Biochemist: The target is a putative RNA-binding protein with a PUA domain, from Nitrososphaeria.

Target sequence: MKALWPAGTVPKVKTFKVYEVDESKHLLVSDDEITCVRVKDDDNIIIIPFLGGKPETLAQFPSVKVDMGAVKFVCNGAKVLRPGIVEFGSFKKGDIVTVQDQTHGKMLAVGIALEDSEAAKAMQKGYVIDNLHYISDKIWEAYKEI

Starting antibody Fv: VH: QVQLQESGPGLVKPSETLSLTCTVSGFSVRGKDLHWVRQAPGKGLEWLGVIHSNGEINYNTPFTSRLTISVDTSKNQFSLKLSSVTAADTAVYYCARWSTRGLPHWGQGTLVTVSS VL: EIVLTQSPDFQSVTPKEKVTITCRASQSVFSRLHWYQQKPDQSPKLLIKHASELASGIPSRFSGSGSGTDFTLTINSLEAEDAATYYCQQDFDNTVTFGQGTKLEIK

Here is the predicted structure of the unmutated complex.
Amino acid sequence: MKALWPAGTVPKVKTFKVYEVDESKHLLVSDDEITCVRVKDDDNIIIIPFLGGKPETLAQFPSVKVDMGAVKFVCNGAKVLRPGIVEFGSFKKGDIVTVQDQTHGKMLAVGIALEDSEAAKAMQKGYVIDNLHYISDKIWEAYKEI
Amino acid sequence: QVQLQESGPGLVKPSETLSLTCTVSGFSVRGKDLHWVRQAPGKGLEWLGVIHSNGEINYNTPFTSRLTISVDTSKNQFSLKLSSVTAADTAVYYCARWSTRGLPHWGQGTLVTVSS
Amino acid sequence: EIVLTQSPDFQSVTPKEKVTITCRASQSVFSRLHWYQQKPDQSPKLLIKHASELASGIPSRFSGSGSGTDFTLTINSLEAEDAATYYCQQDFDNTVTFGQGTKLEIK
């Protein structure tokens, strides 16, 4: 769990209730709060924060901000393209990164960095963030049933 | 456990439509990036297109006017239609599933011959 | 379109020797370069992902390196079972391309 989370942000809870969203994604709930999402990708398991969880937890992750034209694509599950990014946080390839709109800083998605932030700044096109969890996805909708 | 299997006619006449189906098991076609790739006899791999987990589709440029990729979630299948085929479309056709990093899962391929 | 050019097209190699195959991209693909092995009448098999990460179940004699436009697949101490055609592939943006392939044969 802690391998991809910023130092000191690893959840303290030793037990979670597990809710299956689909064969590759699960909601992990502690103390009746949905706190994270388990994503299975082939042989890899990654734990990412839930977008409906505590804002202070989400704020600990590095971020990118996207222009308002990119918002609808991100909220439909699209990977984040370089031209849509207007502001970079600091991150390395493989880090968990949050995606925010440029106007209000609203959390849109959580994904995995495909390049270091400094390398991504030098890109003129291409994918930067692989989108794993976004507002209105099956994970987001599933928590309404809990 | 993850399996993909191509099916469809092995012979198609010139000018007609090539139609293939990929049946998958061990995962749902919903929410996965799914690709079609072909290989002409004795030649290299040629990417045809992808249907993304969100339903968006990207085609390789030479095929944009002739190629349709679609998903049927109730049957756990995705499909390829290639119109106005010629002998140049003779190839082994593969379906494949994308992971975060590459194509780890491929069907076994099906040969389609375009001939009179 | 991003063109991937492999070198050599063909190589005949003695077992236990080191083999190097290169892939050059027509523009930078950063780290989005993958390698596949394909044996006759078989589907491609993922070997290396994101330039240098070994895929699950792949022997450690395979390795990848490079970034930007120049990439290398290395087989350290070739085995007879490594006779195959090797392809590089990029997914830098919304299109995918493959290199033309490199065929390895055993002497």

Structural biologist: Every structure and binding outcome here is predicted, with nothing measured.

Biochemist: Numbering each chain sequentially, what does VL N94K do in the first round?

Structural biologist: Predicted binding is stronger, so this becomes the working design. In CDR-L3, asparagine grazes target Y127, and lysine only brushes target L81 and Y127, which explains little. The benefit may be indirect: VH W98 now rests against target K79 and D130.

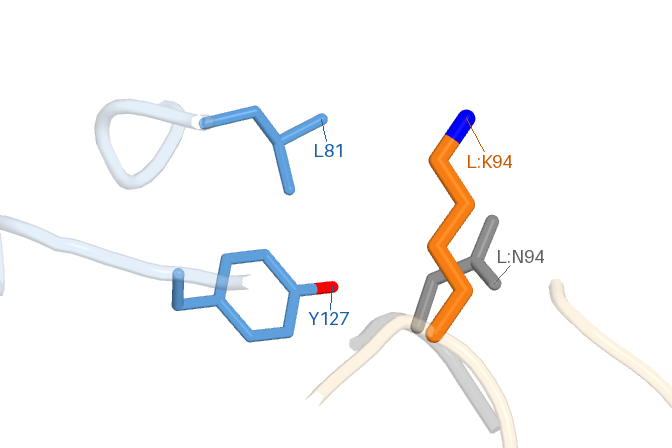
VL N94K near target L81 and Y127, with the old side chain gray, the new one orange and target residues blue. The close-ups each come from a single predicted structure, whose polar contacts are dashed; the text counts only contacts that most of the models share.

Biochemist: What about VH R97N, in CDR-H3?

Structural biologist: Predicted affinity falls, and arginine stays. It lightly touches target D41 and D42, whereas asparagine makes no lasting contact. A positive charge probably suits this acidic patch.

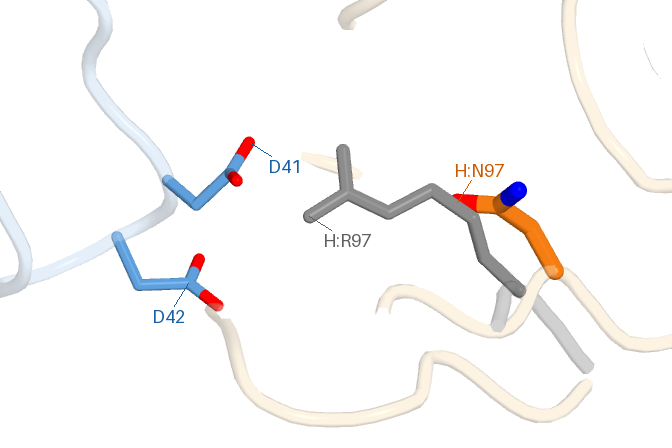
VH R97N near target D41 and D42.

Biochemist: And VH T100P, in the same loop?

Structural biologist: Predicted binding is about level, so threonine remains. Proline gives up threonine's hydrogen bond to target D130 but lies against target K79 and L114, perhaps an even trade.

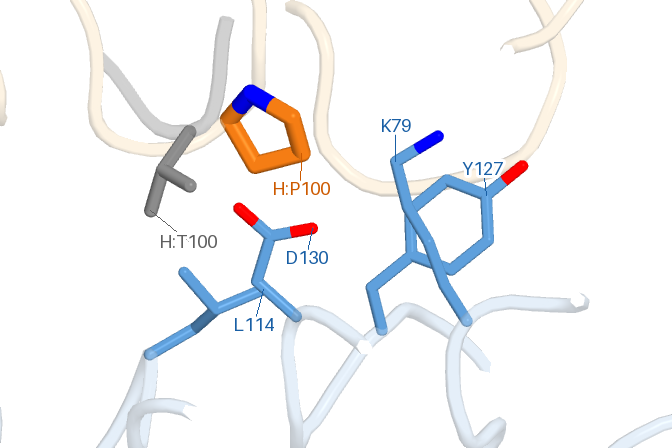
VH T100P with target K79, L114, Y127 and D130.

Biochemist: How does VH N54G/VH T100Q/VL K94N fare?

Structural biologist: It underperforms in silico and is dropped. In CDR-H2, glycine trades packing against target N76 and A78 for a backbone hydrogen bond to N76. VH Q100 loses the hydrogen bond to target D130, and VL N94 undoes the earlier mutation. Their effects cannot be separated.

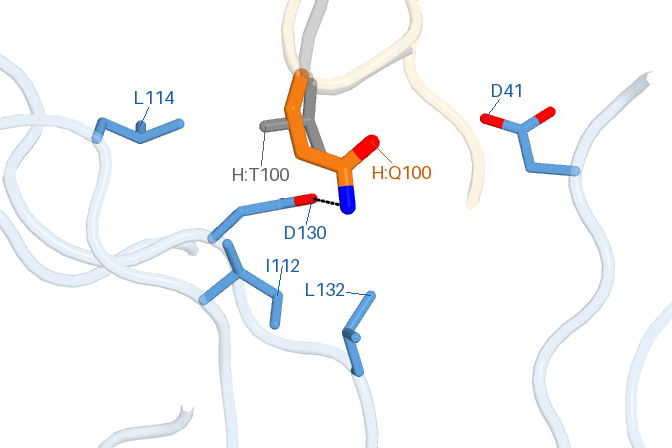
VH T100Q with target D41, L114, D130 and L132.

Biochemist: What happens with VL S31E, in CDR-L1?

Structural biologist: It is expected to hurt badly, so serine stays. Serine hydrogen-bonds to target E115 through both backbone and side chain. The variant cannot be placed reliably, but repulsion between the glutamates is a plausible cause.

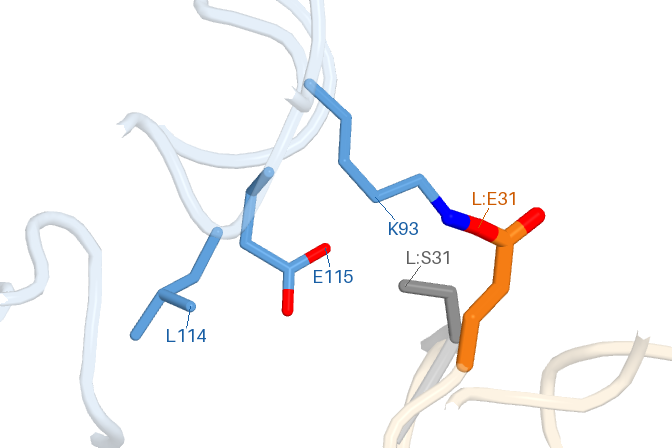
VL S31E with target K93, L114 and E115.

Biochemist: And next door, VL R32W?

Structural biologist: Predicted binding is far weaker, and the mutation is discarded. Arginine forms a salt bridge with target E115 and hydrogen-bonds to the backbone of target Y127. Tryptophan still reaches both, but without the charge or that backbone bond. Its bulk may also disturb the loop, since VL F30 loses packing against target E115 and A119.

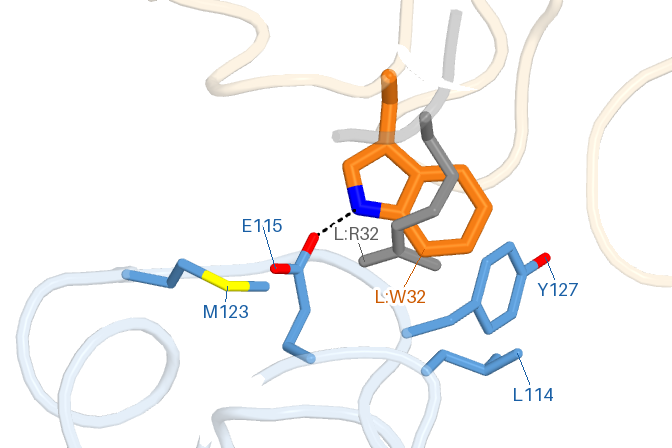
VL R32W with target L114, E115, M123 and Y127.

Biochemist: Back in CDR-H3, what does VH W98K do?

Structural biologist: Predicted affinity falls sharply, so tryptophan is kept. Its ring lies against target K79 and D130. Lysine would remove that broad surface and might repel K79, though no dependable bound structure emerges to show it.

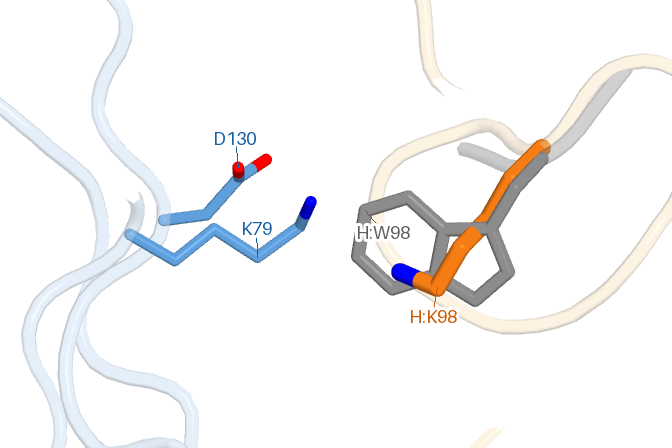
VH W98K laid onto the earlier design's pose, near target K79 and D130.

Biochemist: What about VL D93Y, in CDR-L3?

Structural biologist: It is predicted to diminish binding greatly and is set aside. Aspartate sits against target K125 and G126. The variant's placement is uncertain; losing a negative charge near that lysine, or crowding the loop, could be responsible.

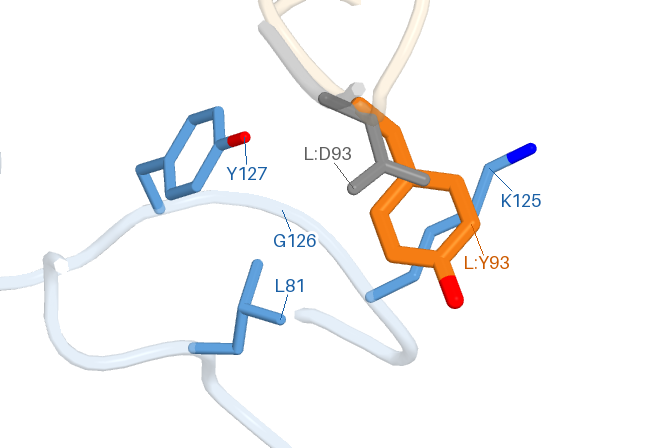
VL D93Y laid onto the earlier design's pose, near target K125 and G126.

Biochemist: And its neighbour, VL F92R?

Structural biologist: This underperforms severely in silico, so phenylalanine stays. It covers target M123, K125 and G126 while its backbone pairs with that of target Y127. Arginine yields no trustworthy pose, and presumably fits poorly against a methionine and a positive lysine.

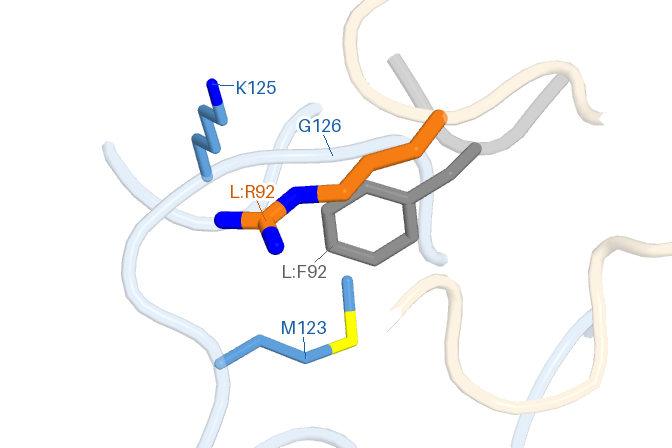
VL F92R laid onto the earlier design's pose, near target M123, K125 and G126.

Biochemist: In CDR-H1, how does VH D33P fare?

Structural biologist: Predicted binding is much weaker, and the working design stands. Aspartate forms a salt bridge with target K79. Proline cannot, and may distort the loop, although the bound arrangement is unresolved.

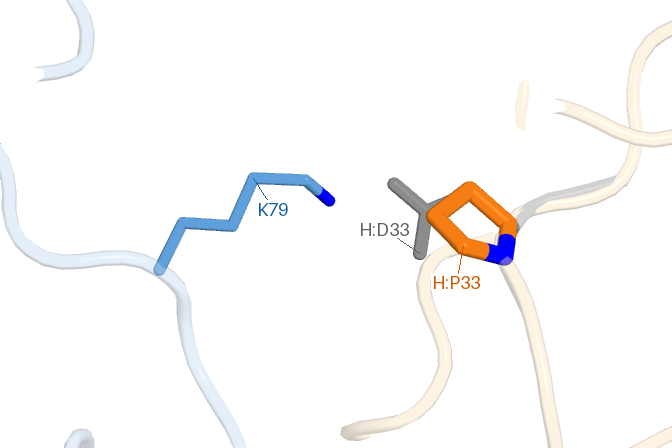
VH D33P laid onto the earlier design's pose, near target K79.

Biochemist: What comes of VH F27Y/D33Q/N58W?

Structural biologist: The set is expected to hurt greatly and is dropped. Beforehand, VH F27 contacts target E23 and VH N58 skims target Y127; afterwards, the Fv has no reliable placement. Losing the charge opposite target K79 would fit the proline result, but this round does not isolate it.

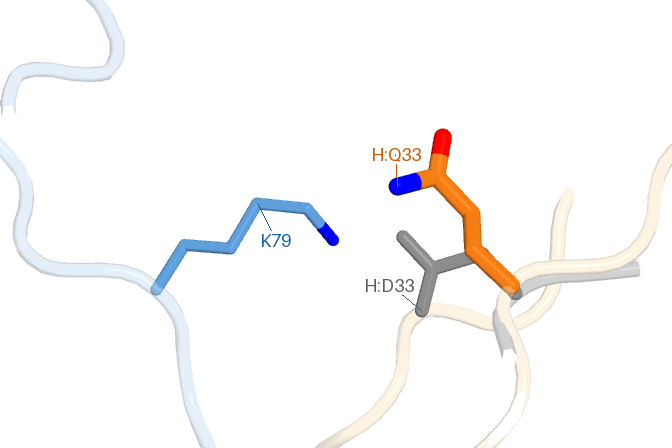
VH D33Q laid onto the earlier design's pose, near target K79.

Biochemist: What does VH R97K do?

Structural biologist: Predicted affinity holds about steady, and arginine is retained. Lysine still brushes target D41, though no longer D42. Given the asparagine result, charge seems to matter here more than exact shape.

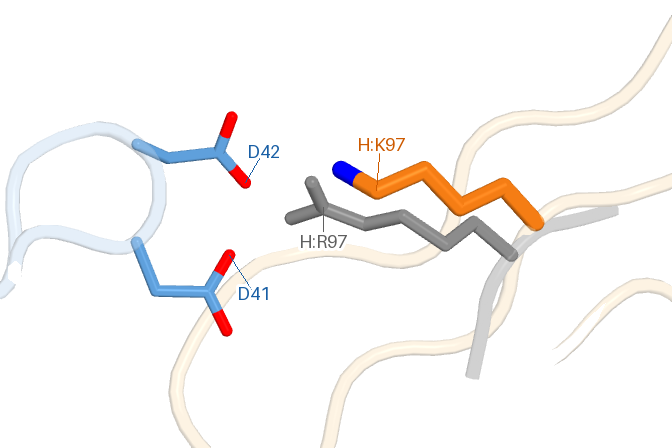
VH R97K near target D41 and D42.

Biochemist: And VH G26L, in CDR-H1?

Structural biologist: It performs about the same in silico and is not adopted. Glycine hardly reaches target E23, and leucine finds no steady partner, so the added hydrophobic surface apparently goes unused.

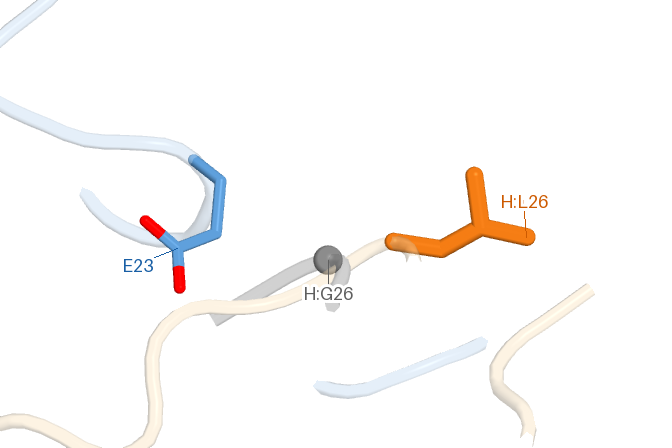
VH G26L near target E23.

Biochemist: How about VH R97D/VL F92I/VL D93G?

Structural biologist: Predicted affinity falls steeply, so none is kept. The mutations put an acid near target D41 and D42, remove the ring against target M123, and take an acid away from target K125. Any could contribute, and the resulting pose is too uncertain to interpret.

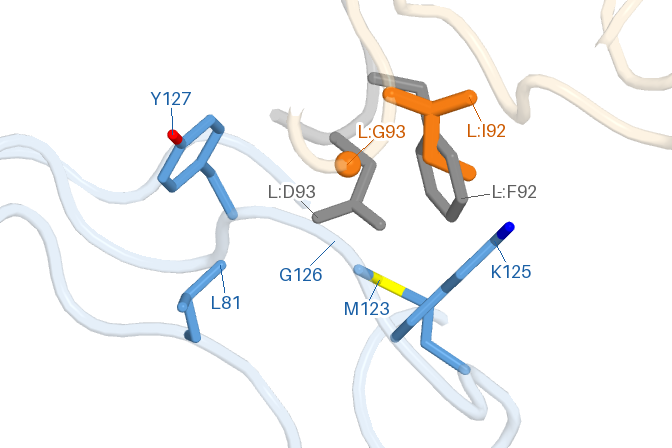
VL F92I/D93G laid onto the earlier design's pose, near target M123, K125, G126 and Y127.

Biochemist: And VH H105R/VL R32L/VL D93F?

Structural biologist: Predicted binding is far weaker, leaving the working design unchanged. In CDR-H3, VH R105 turns a hydrogen bond to target D42 into a salt bridge, and VL F93 adds packing against target L81. However, VL L32 keeps only target L114, losing E115 and Y127. Both VL positions also fare poorly when mutated alone to other residues, which makes them suspects.

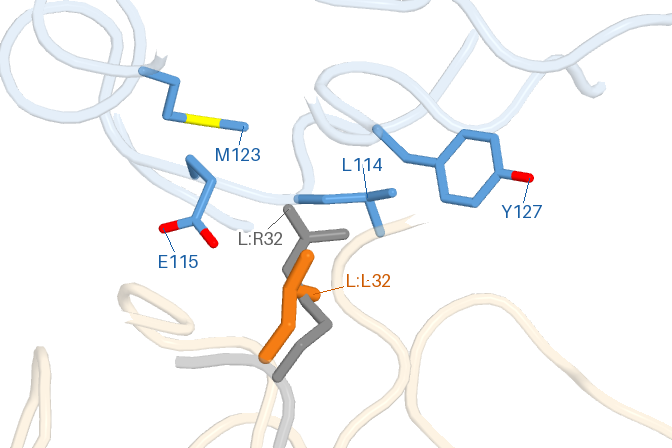
VL R32L with target L114, E115, M123 and Y127.

Biochemist: What happens with VH K32R/VH T100R/VL F30A?

Structural biologist: The combination is predicted to boost binding and becomes the working design. Where threonine engages only target D130, VH R100 forms salt bridges with target D41 and D130 and lies along target I112 and L114. Arginine's long stem and charged tip appear well suited to that mixed surface. VH R32, like the lysine before it, just grazes target D41, while VL A30 keeps target E115 but loses A119 and M123. No mutation can take sole credit.

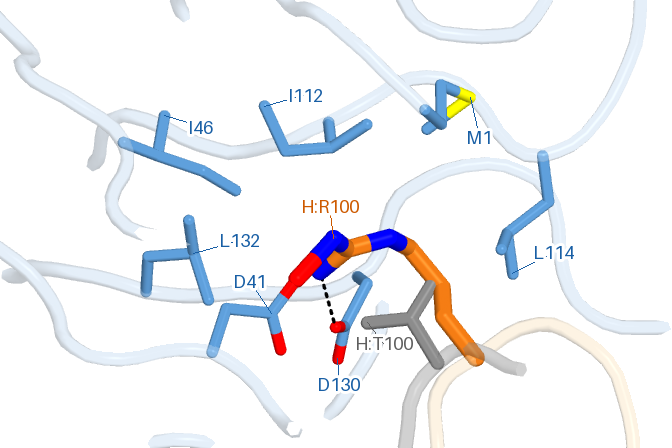
VH T100R with target D41, I112, L114 and D130.

Biochemist: What about VH R101N, in CDR-H3?

Structural biologist: It outperforms the working design in silico and is carried forward. Neither residue has a steady target contact. Elsewhere, VL H50 gains a hydrogen bond to target K93, while VL R32 loses its salt bridge to target E115 and its bond to the backbone of target Y127. These contacts do not clearly explain the gain.

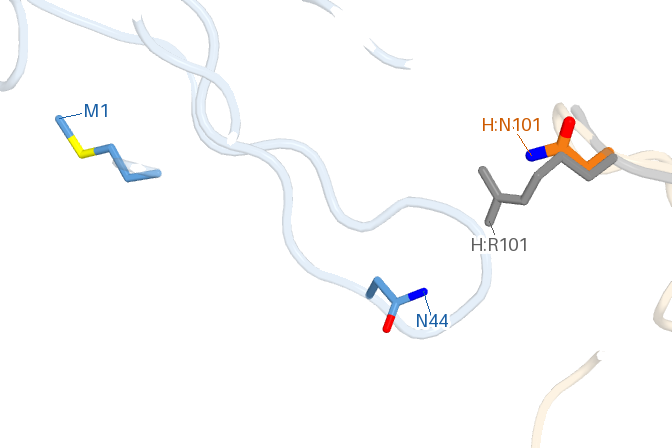
VH R101N with target M1 and N44.

Biochemist: Which design comes out best overall?

Structural biologist: The one carrying VH K32R/T100R/R101N and VL F30A/N94K, whose predicted binding is far stronger than the starting design's.

Its sequence: VH: QVQLQESGPGLVKPSETLSLTCTVSGFSVRGRDLHWVRQAPGKGLEWLGVIHSNGEINYNTPFTSRLTISVDTSKNQFSLKLSSVTAADTAVYYCARWSRNGLPHWGQGTLVTVSS VL: EIVLTQSPDFQSVTPKEKVTITCRASQSVASRLHWYQQKPDQSPKLLIKHASELASGIPSRFSGSGSGTDFTLTINSLEAEDAATYYCQQDFDKTVTFGQGTKLEIK

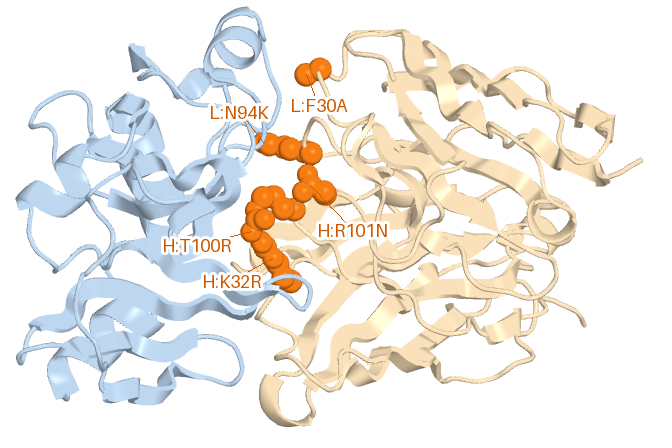
The final complex, with the target pale blue, the binder pale orange and side chains that differ from the start as orange spheres.

Biochemist: So what does this target want from a binder?

Structural biologist: The predictions favor matching its charges locally. Target D41 and D130 pair with VH R32 and R100 in the final model, and a positive side chain suits VH position 97 nearby. Target K79 instead takes the acid of VH D33 and the ring of VH W98.

On VL, they favor aromatic F92 and small, acidic D93 against the target loop from M123 to Y127, with the small hydrogen-bonding S31 facing target E115. Arginine is preferred to tryptophan at VL position 32, although its salt bridge appears dispensable. VL K94 and VH N101 are expected to help despite little direct contact.

They argue against an acid facing target E115, against replacing the packed aromatic rings with positive side chains, and against removing the aspartates beside target K79 and K125.